A nanobody against a PemK/MazF family toxin

The target was a type II toxin-antitoxin system PemK/MazF family toxin from Alphaproteobacteria: MTFEPFDVVVLPFPYSDRLAEKRRPALVVSAAGMGASLERLWVAMITTDRDRRLFGDASIGDPDAAGLPAASIIRASKIATIELTHVVRRAGRLATADQDAARLALKACAGF

The starting nanobody, numbered sequentially along its chain, was: EVQLVESGGGLVQAGGSLRLSCVASGISIRFDIMAWYRQPPGNERDWVATILLDLTSYADSVKGRFTVSRDNAKNTLYLQMNSLEPEDTATYYCWDYSNAIWGQGTLVTVSS

All structures and effects on binding described here were computed, not measured.

The first step made the change S57K in the binder's CDR2, where serine rested against L104 on a target helix. Following S57K, the binder was predicted to bind the target much more weakly. The model could not place the variant with confidence, so its contacts were uncertain, but a long, charged lysine probably did not fit so close to the helix. The starting design remained the reference, the best design so far and the basis for the next change.

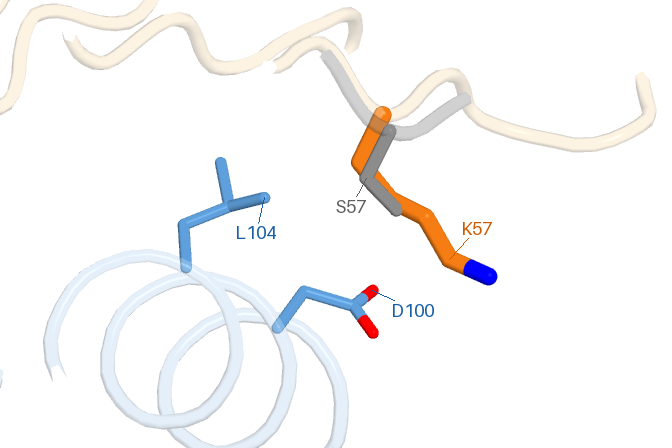
S57K near target D100 and L104, with the old side chain in gray, the new one in orange and target residues in blue. Throughout, dashed lines are the polar contacts of just the one model drawn; the text counts only contacts that most of the models share.

The next change was I33F in CDR1, where isoleucine packed against target A58 and A101. In the I33F variant, the modelled interaction was greatly weakened, and no reliable binding arrangement emerged. Phenylalanine is also hydrophobic, but its rigid ring may have been too large for a space bounded by alanines, which have almost no side chain to move aside. Isoleucine was retained.

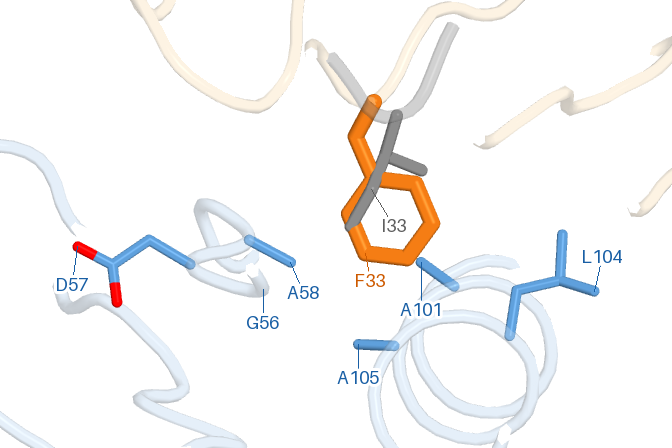
I33F among target G56, D57, A58, A101, L104 and A105.

In CDR3, S98T replaced a serine that made a backbone hydrogen bond to target R53. The predicted direction of binding was upward. Threonine packed against R53 and hydrogen-bonded to the backbone of target D57, while binder L55 gained contact with target L104. Threonine keeps the hydroxyl of serine and adds a methyl group, which probably filled a little more space without sacrificing polarity. This variant became the reference.

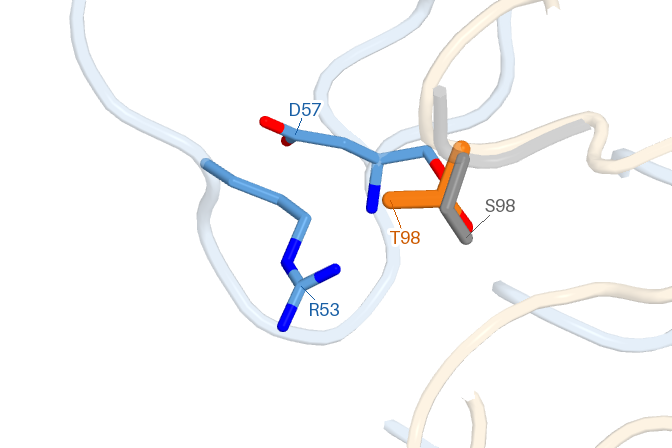
S98T beside target R53 and D57.

T98E then replaced that threonine, with its contacts to target R53 and the D57 backbone. In silico, the change lowered affinity sharply, and the position of the binder became uncertain. Although glutamate might in principle pair with R53, it would also bring a negative charge near D57 and a longer side chain into a site that seemed to suit a short one. The reference kept T98.

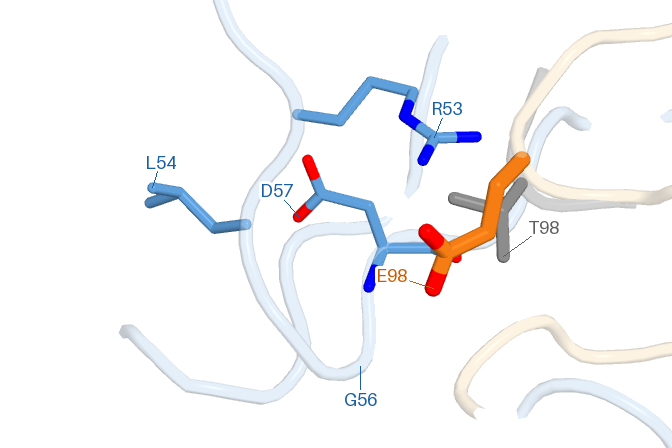
T98E with target R53, L54, G56 and D57.

The following step, S28N, altered a CDR1 serine that only grazed target R53. What S28N did, in the prediction, was leave binding about as it was. Asparagine made no consistent contact with the target, suggesting that this position lay too far out for a modest polar exchange to matter. The change was not carried forward.

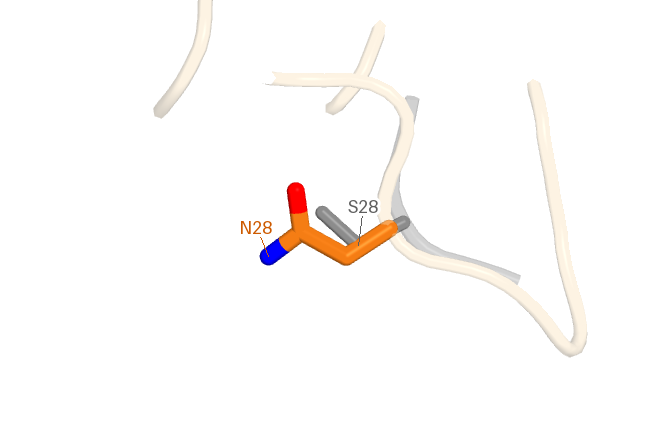
S28N, with no target residue close enough to be drawn.

I33Y returned to the CDR1 isoleucine, which in the current reference lay against target A58. According to the model, binding moved steeply downward. As with phenylalanine, the variant had no dependable placement on the target. The loss with both aromatic residues pointed to ring size and shape as the likely difficulty, more than the tyrosine hydroxyl, and I33 stayed.

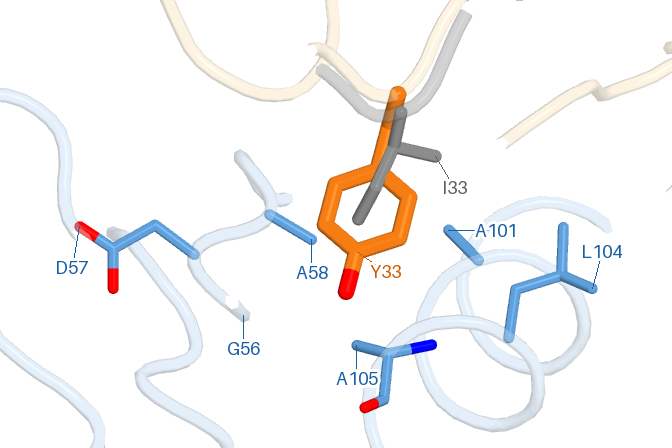
I33Y among target G56, D57, A58, A101, L104 and A105.

The neighbouring change D32Q removed the charge from a binder aspartate that formed a salt bridge with target R53. Following D32Q, the binder was expected to bind about as strongly as before. Glutamine had no lasting contact with the target, but hydrogen bonds appeared between binder Y97 and the backbone of target D98, and between binder T98 and target S59. These may have offset the loss, or the salt bridge may have contributed little, as is common for ion pairs exposed to water. The reference was unchanged.

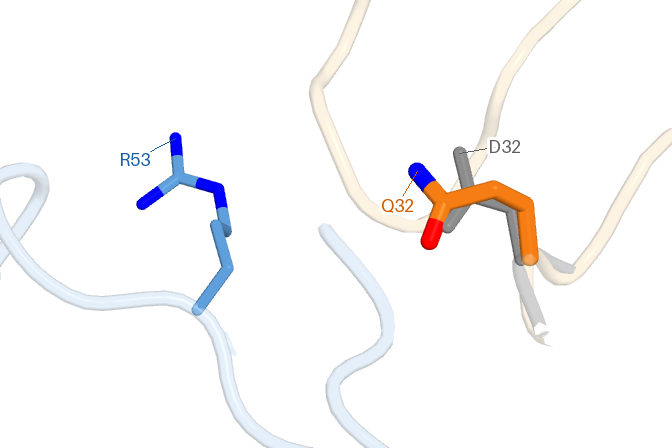
D32Q next to target R53.

N99K replaced a CDR3 asparagine that lightly touched target R53 and S59. In the N99K variant, the predicted interaction was strengthened. Lysine made equally marginal contact with the same residues, although its neighbour, binder T98, now packed against target D57. The direct contacts did not explain the gain, which might have come from a small shift in the loop or a longer-range attraction to acidic target residues. The variant, carrying T98 and K99, became the reference.

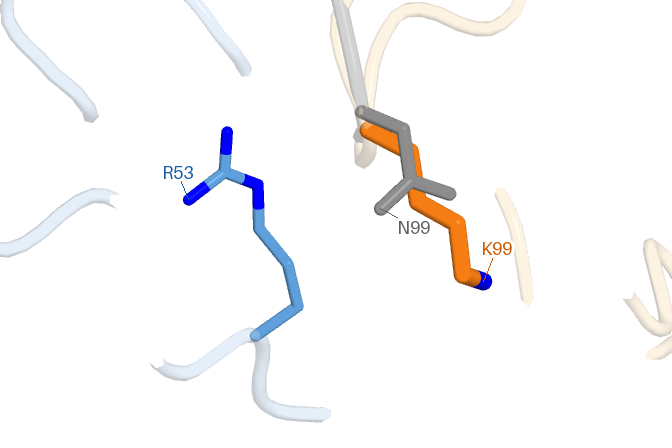
N99K near target R53.

Next, T98S restored the original serine in place of a threonine that hydrogen-bonded to target R53 and D57 and packed against D57. The computed effect on binding was downward. Serine preserved the hydrogen bonds but lost the packing. This comparison supported the inference that the advantage of threonine lay in its methyl group, and T98 was kept.

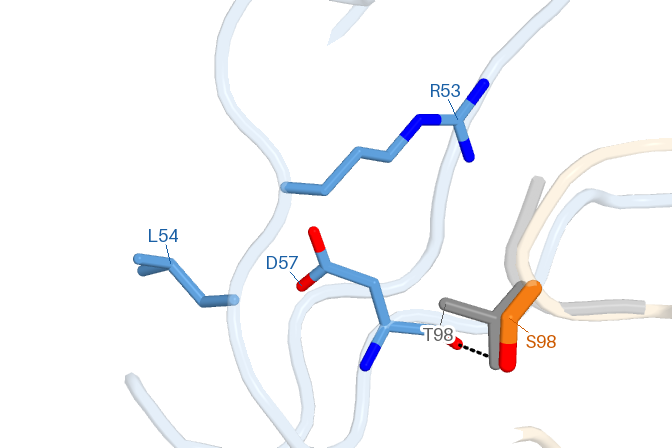
T98S with target R53, L54 and D57.

T50F enlarged a CDR2 threonine that packed against target L104. In silico, the change reduced affinity substantially. Phenylalanine touched more of the target helix, reaching A97, D100 and A101 as well as L104, but broader contact did not mean a better fit. The ring may have crowded the helix or shielded the charge of D100 from water without supplying a polar partner. The reference retained T50.

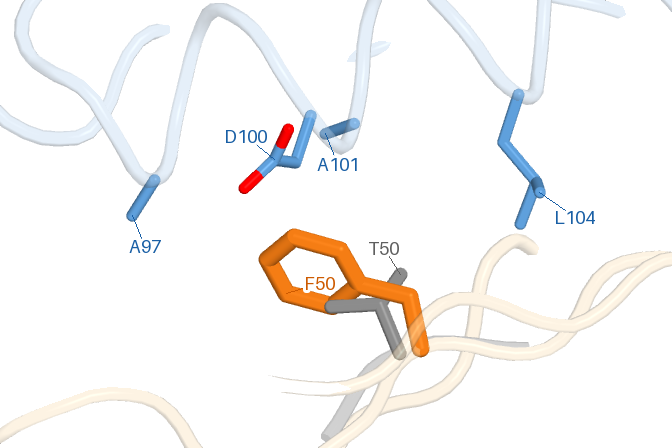
T50F against target A97, D100, A101 and L104.

Y97K changed a CDR3 tyrosine with varied contacts. Its main chain hydrogen-bonded to target S59, it packed against target S59 and A101, and its side chain hydrogen-bonded to target D98 and the backbone of target A97. What Y97K did was greatly reduce predicted binding. Lysine kept the S59 bonds and the packing partners and formed a salt bridge with target D98, while binder K99 gained a backbone hydrogen bond to target R53. The bond to target A97 was lost, however, and a flexible charged chain was probably a poor substitute for a rigid ring holding a hydroxyl in place. Tyrosine stayed.

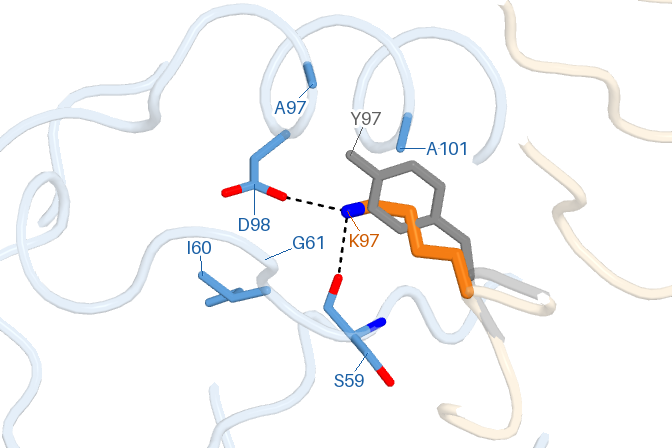
Y97K with target S59, I60, G61, A97, D98 and A101.

T98Y put an aromatic residue in place of the binder threonine that lay against target D57 and hydrogen-bonded to both D57 and R53. Relative to the reference, modelled binding moved far downward, and no trustworthy complex was obtained. Tyrosine has a hydroxyl too, but carries it much farther from the main chain. Together with the glutamate result, this suggested that the site had room for an added methyl group and little more. The change was discarded.

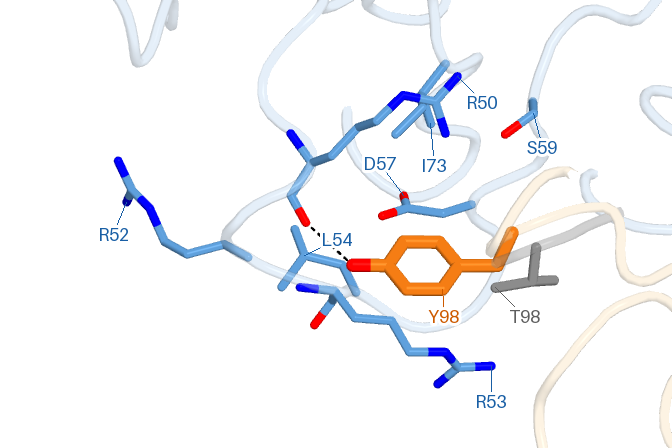
T98Y with target R50, R52, R53, L54, D57, S59 and I73.

K99A shortened the CDR3 lysine that brushed target R53 and S59. Following K99A, the binder was predicted to bind more weakly. Alanine made only faint contact with target R50 and R53. Binder T98 lost its backbone hydrogen bond to R53, which instead formed a hydrogen bond with binder S28 and a salt bridge with binder D32. Lysine thus outperformed both alanine and asparagine, perhaps through its charge or its influence on the loop, though the mechanism remained unclear. K99 was retained.

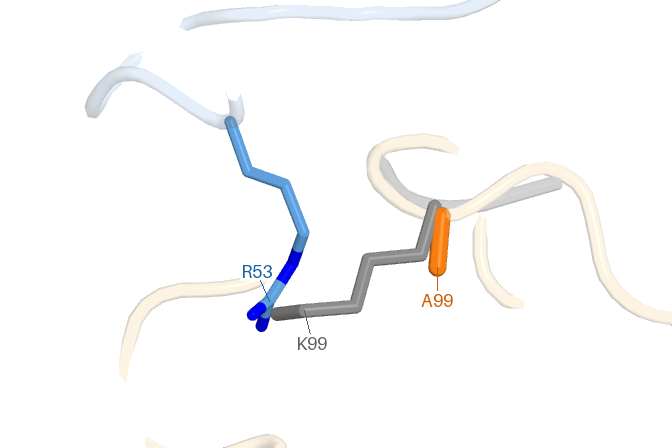
K99A near target R53.

Y97F removed only the hydroxyl from the binder tyrosine, the group that hydrogen-bonded to target D98 and the backbone of target A97. In the Y97F variant, the computed interaction was much weaker. Phenylalanine kept the main-chain bonds to target S59 and packed against target A97 and A101, but could not make the hydroxyl's bonds. These therefore appeared to be a major part of the tyrosine's contribution, and the reference stood.

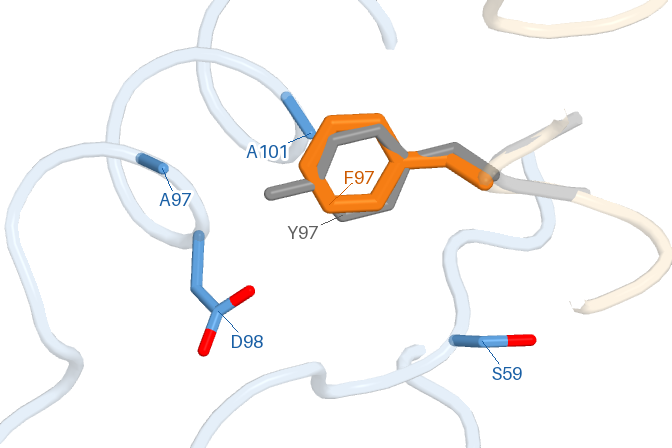
Y97F with target S59, A97, D98 and A101.

Y97R exchanged the same tyrosine, with its contacts to target S59, A97, D98 and A101, for arginine. The predicted direction was strongly downward. Arginine hydrogen-bonded to target S59 and the A97 backbone, formed a salt bridge with target D98 and packed against A101, and binder W95 came into contact with S59. These contacts alone did not account for the loss. Taken with lysine and phenylalanine, the result suggested that the site needed ring and hydroxyl together, and that a salt bridge did not repay the cost of confining a flexible, charged group. Y97 was kept.

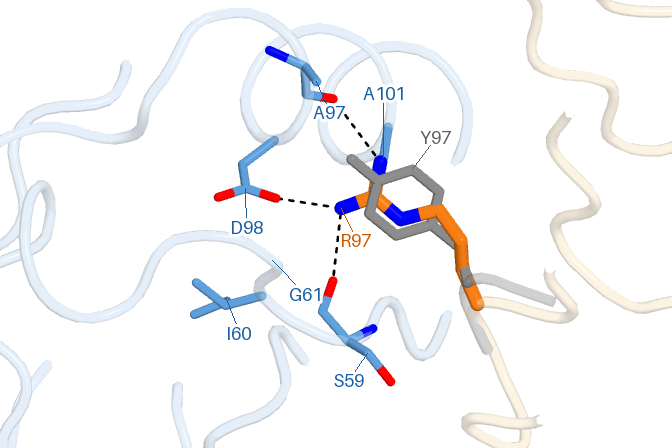
Y97R with target S59, I60, G61, A97, D98 and A101.

S57G removed the side chain of the CDR2 serine, which in this reference only skimmed target D100 and L104. In silico, the change raised affinity. Glycine lay lightly against target D100, R103 and L104, and binder framework residue W47 gained packing against target T96. Less bulk or greater backbone freedom may have let this face of the nanobody settle against the helix, consistent with the large predicted loss for lysine here. The variant became the reference.

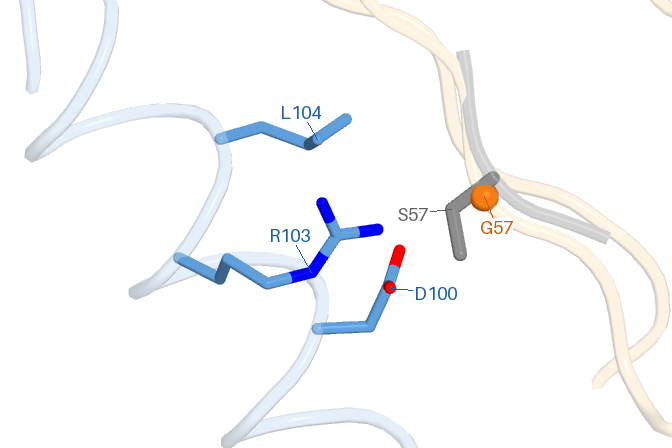
S57G near target D100, R103 and L104.

The best design overall combined S57G, S98T and N99K. It was predicted to bind far better than the starting nanobody, with a confidently modelled interface, and its sequence was: EVQLVESGGGLVQAGGSLRLSCVASGISIRFDIMAWYRQPPGNERDWVATILLDLTGYADSVKGRFTVSRDNAKNTLYLQMNSLEPEDTATYYCWDYTKAIWGQGTLVTVSS

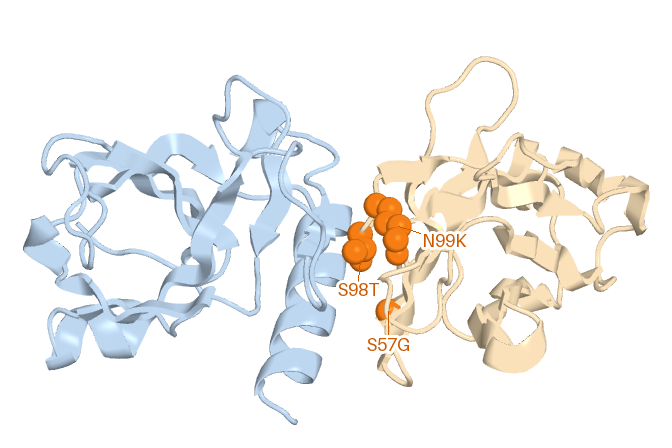
The final complex, with the target in pale blue, the binder in pale orange and side chains that differ from the start as orange spheres.

The predictions favored a binder that fitted closely along the target helix from T96 to A108 and hydrogen-bonded to the segment from R53 to S59. Binder Y97 bridged these regions, pairing with the main chain of target S59 while its hydroxyl reached target A97 and D98, and no tested replacement came close. Binder position 98 favored threonine, short and polar with a methyl group for packing near target R53 and D57. Lysine was preferred at binder position 99, for uncertain reasons, whereas the changes at 28 and 32 made little difference.

The packing surface favored compact residues at binder positions 33, 50 and 57: isoleucine against target A58 and A101, threonine against target L104, and glycine beside the helix. Around them, binder F31 and L53 covered target F55, binder L52 and L55 lay along target L104 to A108, and binder W47 met target T96, A97 and D100, although these residues were never varied. The predictions argued against aromatic rings at binder positions 33, 50 and 98, long charged side chains at 57 and 98, and giving up either the ring or the hydroxyl of Y97.